Client: The target is an archaeal DUF2203 domain-containing protein: MTRVYFSVQEANDLIKKIKPQVDKLFELNEQLHLLDNTKIEFDDDSTKSFLLEVELNKNFHEKNVELYTLLGDLIEQGCIVRDLDKMEINFYSKHDKKEILLCWKPSEEQILYWHYLGEDPEKKKSVKQLREEKIDALKKLV

The starting nanobody is: QVQLQESGGGLVQAGGSLRLSCAASGNISLLLEMGWYRQAPGKEREFVAAINIFQRTEYADSVKGRFTISRDNAKNTVYLQMNSLKPEDTAVYYCASAVGDYWGQGTQVTVSS

Folding the sequences together gives this model.
Amino acid sequence: MTRVYFSVQEANDLIKKIKPQVDKLFELNEQLHLLDNTKIEFDDDSTKSFLLEVELNKNFHEKNVELYTLLGDLIEQGCIVRDLDKMEINFYSKHDKKEILLCWKPSEEQILYWHYLGEDPEKKKSVKQLREEKIDALKKLV
Amino acid sequence: QVQLQESGGGLVQAGGSLRLSCAASGNISLLLEMGWYRQAPGKEREFVAAINIFQRTEYADSVKGRFTISRDNAKNTVYLQMNSLKPEDTAVYYCASAVGDYWGQGTQVTVSS
């Protein structure tokens, strides 16, 4: 399969569609961190304490299955989940024949930033400076 | 927190084959997608192939049908089988994470005519 490159417009259209899935993904990640950081100490080995521990472990695994299912669905649609904890999503694109990343956080209504592949994310640039017509022309050649 | 180490490069005649390997270590939970890039002297680095943990693959048009990427999730190792090599494939090949946060040091592939 050839790598799919998004224009800014194509990425903006996609994030409107997938935003609920992305919100759920990051919600599940937060819930899993809370469960992972919680120690459960029981003073006894009663059946009641054991059954509670079993139920908590079941819930943890169910949330992990849901997380990876959503992750697979988002990756298939062209999302790059860059950082689950920082809530960063990227999309492959091109600028001047070079690979770039379009950068999105779910708190933002649209794609605002980009940077070259392998470049420090702190050097991200505004998409207003991006020449979207050139990217659309390159998309027709891919 | 991720280390990538390439191996398998070398000199080969046109029409020959090479198999590159990329072993990953460290915090490998960050490696949902891994890929290969290459850079020839005086040219920009370019995408070659990528594979995710679900075994889905992507190829540049220039290598499609000649190169095959594969992934052993148990060993956290990605392979690039390069067949029907051409002098134009001469480059340093880099293993990388999907977004380029982590890169190996590169392995030289030289294809003689």

How does it sit?

Consultant: Numbering each chain sequentially, the nanobody's Leu32 and Phe54 rest on a target helix, while its Val99 lies against the target's Ile80, Arg82 and Leu101. Its Glu44, Arg56, Glu58 and Asp101 form salt bridges with the target's Lys98, Glu76, Arg3 and Arg82, respectively. All structures and binding effects here are computed and would need experimental confirmation.

Client: With the nanobody swaps Ile53 to Val and Ala98 to Asn, is it less sticky?

Consultant: No, it is predicted to be about equally sticky, so the start stays. Neither residue at 53 makes steady contact. Asn98 loses alanine's backbone hydrogen bond to target Tyr92 and only grazes Arg82, but the nanobody's Val99 now reaches Tyr92, perhaps compensating.

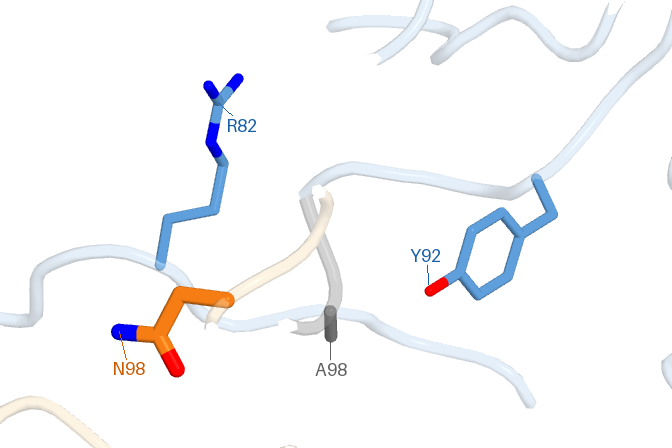
Ala98 to Asn near target Arg82 and Tyr92, with the old side chain gray, the new orange and target residues blue. In every panel, a dashed line is a polar contact in that particular model; some don't hold up in repeat predictions, and the text doesn't count them.

Client: Do Leu32 to Val and Phe54 to Leu together reduce the hold?

Consultant: Yes, the modelled hold is reduced. Position 32 moves from target Leu71 to Ile75 and Val81, position 54 keeps Gly72 but loses Ile75, and the nanobody shifts. Smaller side chains may fit this surface poorly, though neither swap can be blamed individually.

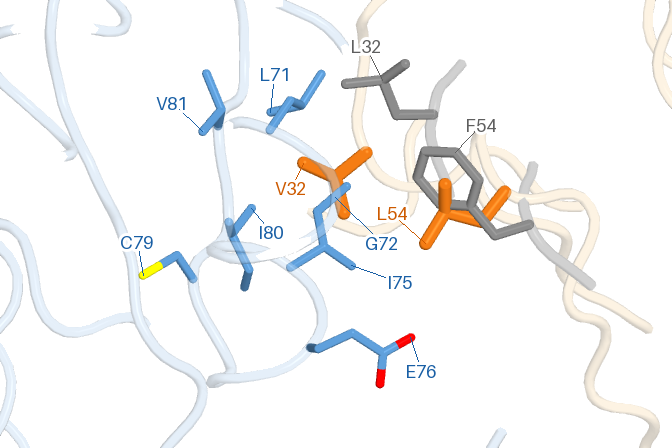
Leu32 to Val and Phe54 to Leu near target Leu71, Gly72, Ile75 and Val81.

Client: Does the Val99 to Met mutant bind less well than the best design so far?

Consultant: Yes, less well in the prediction. Methionine keeps valine's partners and adds target Asn90, so the contacts don't explain the decline.

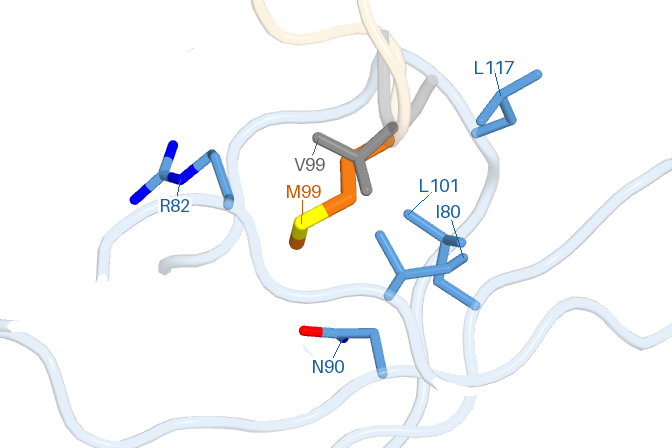
Val99 to Met near target Ile80, Arg82, Asn90 and Leu101.

Client: Is the effect of Glu58 to Asp positive, negative or null?

Consultant: Negative for predicted affinity. Aspartate touches target Met1, Thr2 and Arg3 and hydrogen-bonds to Arg3's backbone, but the salt bridge disappears. The shorter side chain probably cannot place its charge as well.

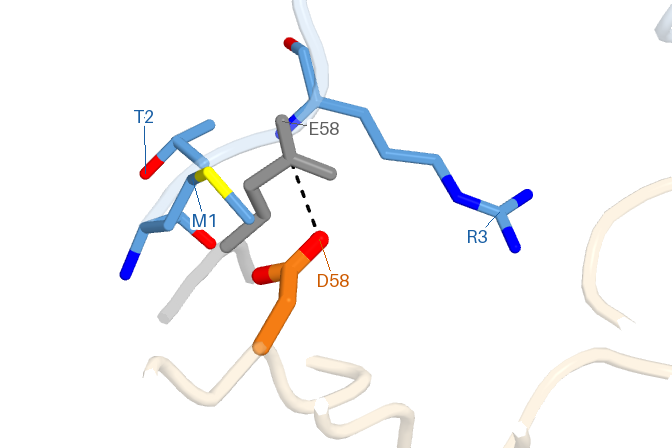
Glu58 to Asp beside target Met1, Thr2 and Arg3.

Client: What follows from Arg56 to Gln?

Consultant: Neutrality, as computed, so it isn't kept. A hydrogen bond replaces the salt bridge with target Glu76, suggesting that the charge is dispensable.

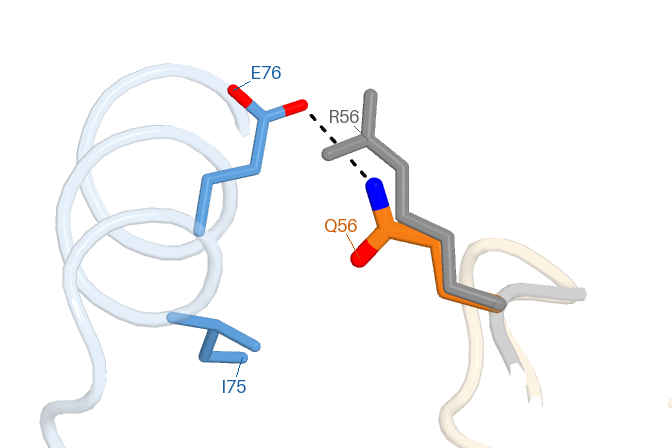
Arg56 to Gln near target Ile75 and Glu76.

Client: Are Arg56 to Leu and Asp101 to Asn together likely to strengthen binding?

Consultant: No, they are expected to weaken it. The salt bridges to target Glu76 and Arg82 both go. Leu56 finds no steady partner and Asn101 only brushes the target, but their separate costs are unknown.

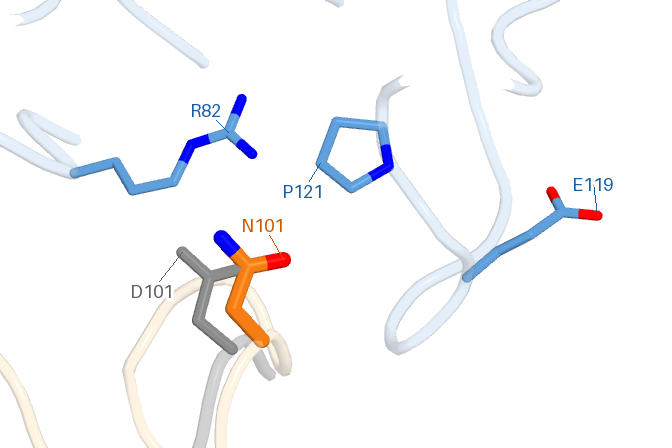
Asp101 to Asn near target Arg82, Glu119 and Pro121.

Client: With Tyr59 to Arg and Ala98 to Ser, is the nanobody less sticky?

Consultant: No, predicted stickiness is about equal, and the start remains the best design so far. Position 59 still bonds to target Met1 and position 98 to Tyr92. Both hydrogen bonds use the nanobody's backbone, which may explain the tolerance.

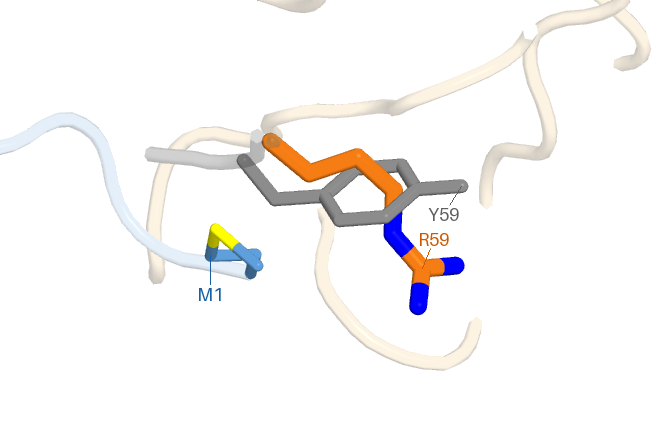
Tyr59 to Arg beside target Met1.

Client: Does Asp101 to Ser reduce the hold?

Consultant: No, the modelled hold becomes firmer, and the swap is kept. Serine gives up the salt bridge to target Arg82, and a few other contacts fade. However, the nanobody's Asn27 and Ser29 now hydrogen-bond to target Asp85, and its Leu30 meets Asp83. Engaging that acidic loop plausibly outweighs the losses.

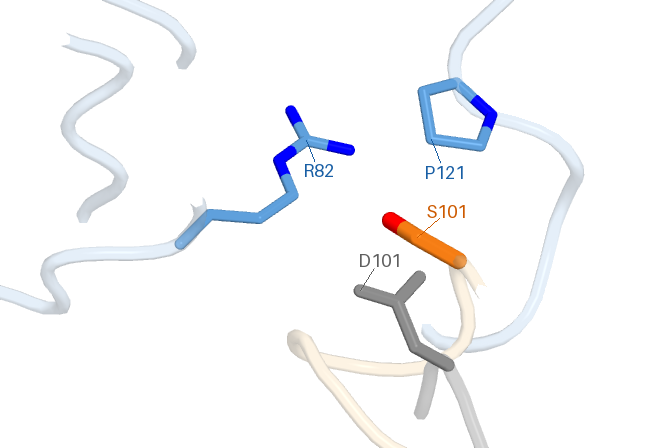
Asp101 to Ser near target Arg82 and Pro121.

Client: Does the Leu30 to Ala mutant bind less well than the best design so far?

Consultant: No, it is predicted to bind better and is carried forward. Leucine pressed against target Asp83, which alanine scarcely touches. The nanobody's Ser29 gains hydrogen bonds to Asp83 and the backbone of Leu84, so removing greasy bulk may let the loops settle together.

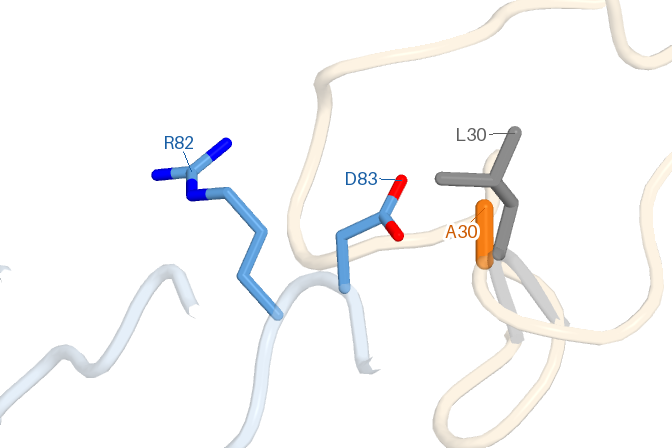
Leu30 to Ala near target Arg82 and Asp83.

Client: Is the effect of Leu32 to Tyr positive, negative or null?

Consultant: Strongly negative for computed affinity. Leucine now nestles among target Leu71, Val81 and Leu84, whereas tyrosine lies against Tyr68 and Leu71. The nanobody shifts and its Ser29 loses the backbone bond to Leu84. The ring seems too large for this hydrophobic niche.

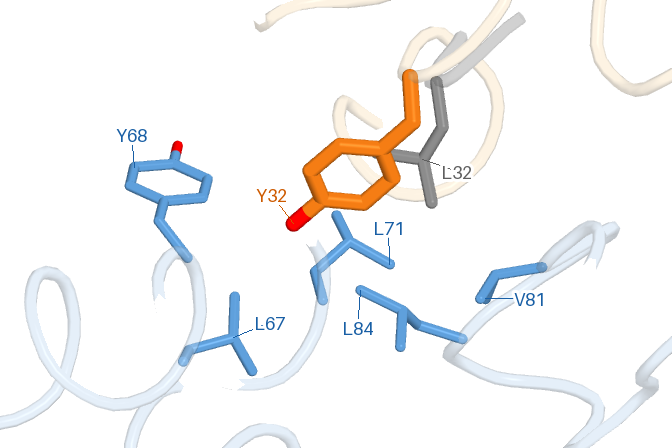
Leu32 to Tyr near target Tyr68, Leu71, Val81 and Leu84.

Client: What follows from Phe54 to Thr?

Consultant: Decline, and the predicted drop is large. Phenylalanine covers target Tyr68, Leu71, Gly72 and Ile75, while threonine merely skims Gly72 and Ile75. Glycine leaves a flat spot on a helix, which a broad ring probably covers best.

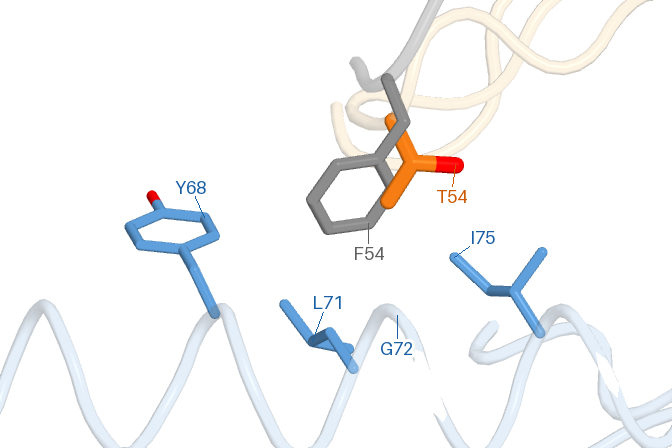
Phe54 to Thr near target Tyr68, Leu71, Gly72 and Ile75.

Client: Are Arg56 to Gln and Val99 to Met together likely to strengthen binding?

Consultant: Yes, the prediction improves, and both are kept. Gln56 trades target Glu76 for Met1. Val99 has by now retained only target Leu101, while methionine also reaches Ile80, Arg82 and Tyr92. Neither swap helped alone in the starting design, so the pairing or the intervening changes may be responsible.

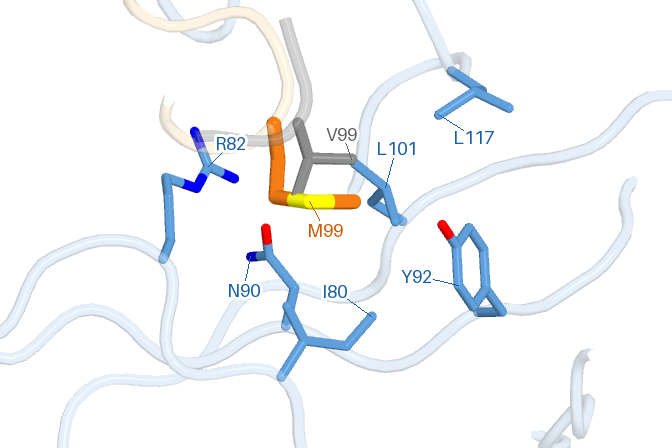
Val99 to Met near target Ile80, Arg82, Tyr92 and Leu101.

Client: With Ser29 to Asn, is the nanobody less sticky?

Consultant: No, about equally sticky as modelled, so serine stays. Asparagine keeps the hydrogen bonds to target Leu84 and Asp85 and exchanges Asp83 for the target's own Asn29, apparently an even trade.

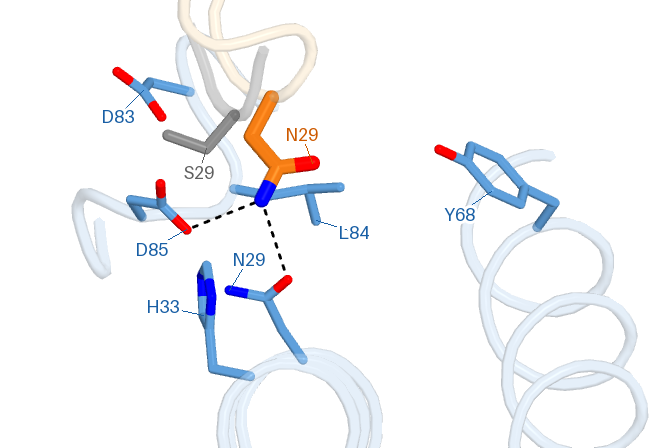
Ser29 to Asn near target Asn29, Asp83, Leu84 and Asp85.

Client: Does Ser29 to Arg reduce the hold?

Consultant: Yes, the predicted hold is reduced. Arginine reaches target Asn29 and His33 and keeps the backbone bond to Leu84, but no longer hydrogen-bonds to Asp83 or Asp85. Despite its complementary charge, it seems too long to pair with them.

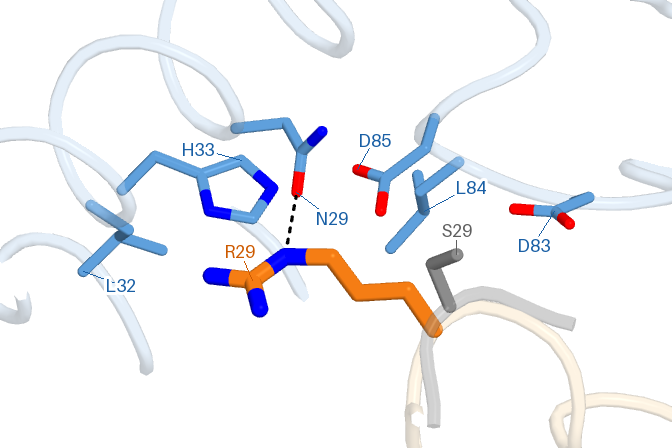
Ser29 to Arg near target Asn29, His33, Asp83 and Asp85.

Client: Does the Met99 to Tyr mutant bind less well than the best design so far?

Consultant: Yes, less well by prediction. Tyrosine still meets target Ile80, Arg82 and Tyr92 but loses Leu101, perhaps because a rigid ring cannot bend toward it.

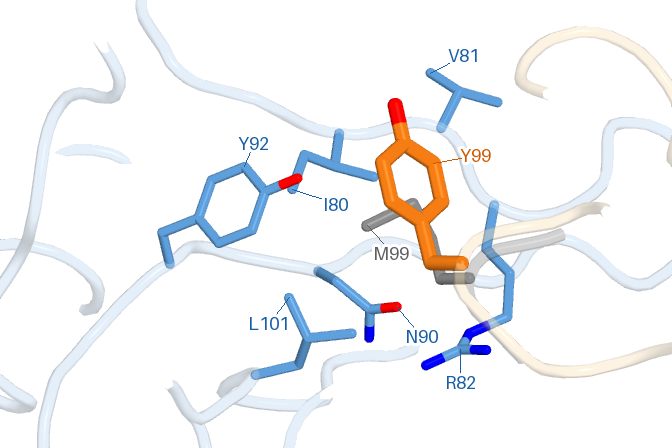
Met99 to Tyr near target Ile80, Arg82, Tyr92 and Leu101.

Client: Which design is best overall?

Consultant: The one combining Leu30 to Ala, Arg56 to Gln, Val99 to Met and Asp101 to Ser, predicted to bind far better than the start: QVQLQESGGGLVQAGGSLRLSCAASGNISALLEMGWYRQAPGKEREFVAAINIFQQTEYADSVKGRFTISRDNAKNTVYLQMNSLKPEDTAVYYCASAMGSYWGQGTQVTVSS

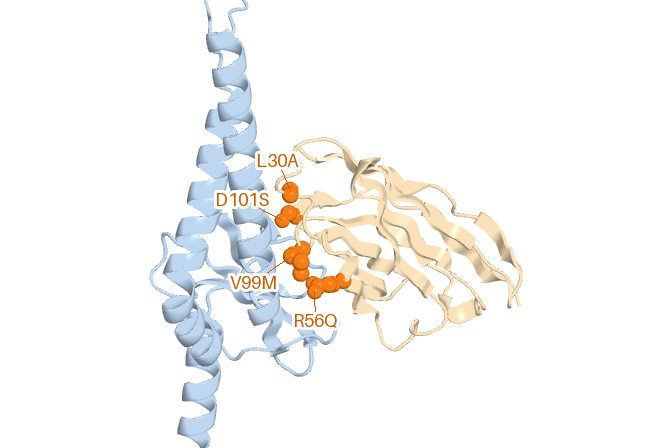
The final complex, with the target pale blue, the nanobody pale orange and changed side chains as orange spheres.

Client: What does this target want from a binder?

Consultant: The predictions favor hydrophobic side chains of the right size: leucine at nanobody position 32 among target Leu71, Val81 and Leu84, and phenylalanine at 54 over Gly72. In this final setting, flexible methionine suits position 99, spanning target Ile80, Arg82, Tyr92 and Leu101.

They also favor compact polar side chains at 27 and 29 against the target's Asp83 to Asp85 loop, small residues at 30 and 101, and glutamate at 58 to reach target Arg3. They argue against tyrosine at 32 or 99, arginine at 29, and shortening 54 or 58. Not every salt bridge needs preserving, as the best design does without those from 56 and 101.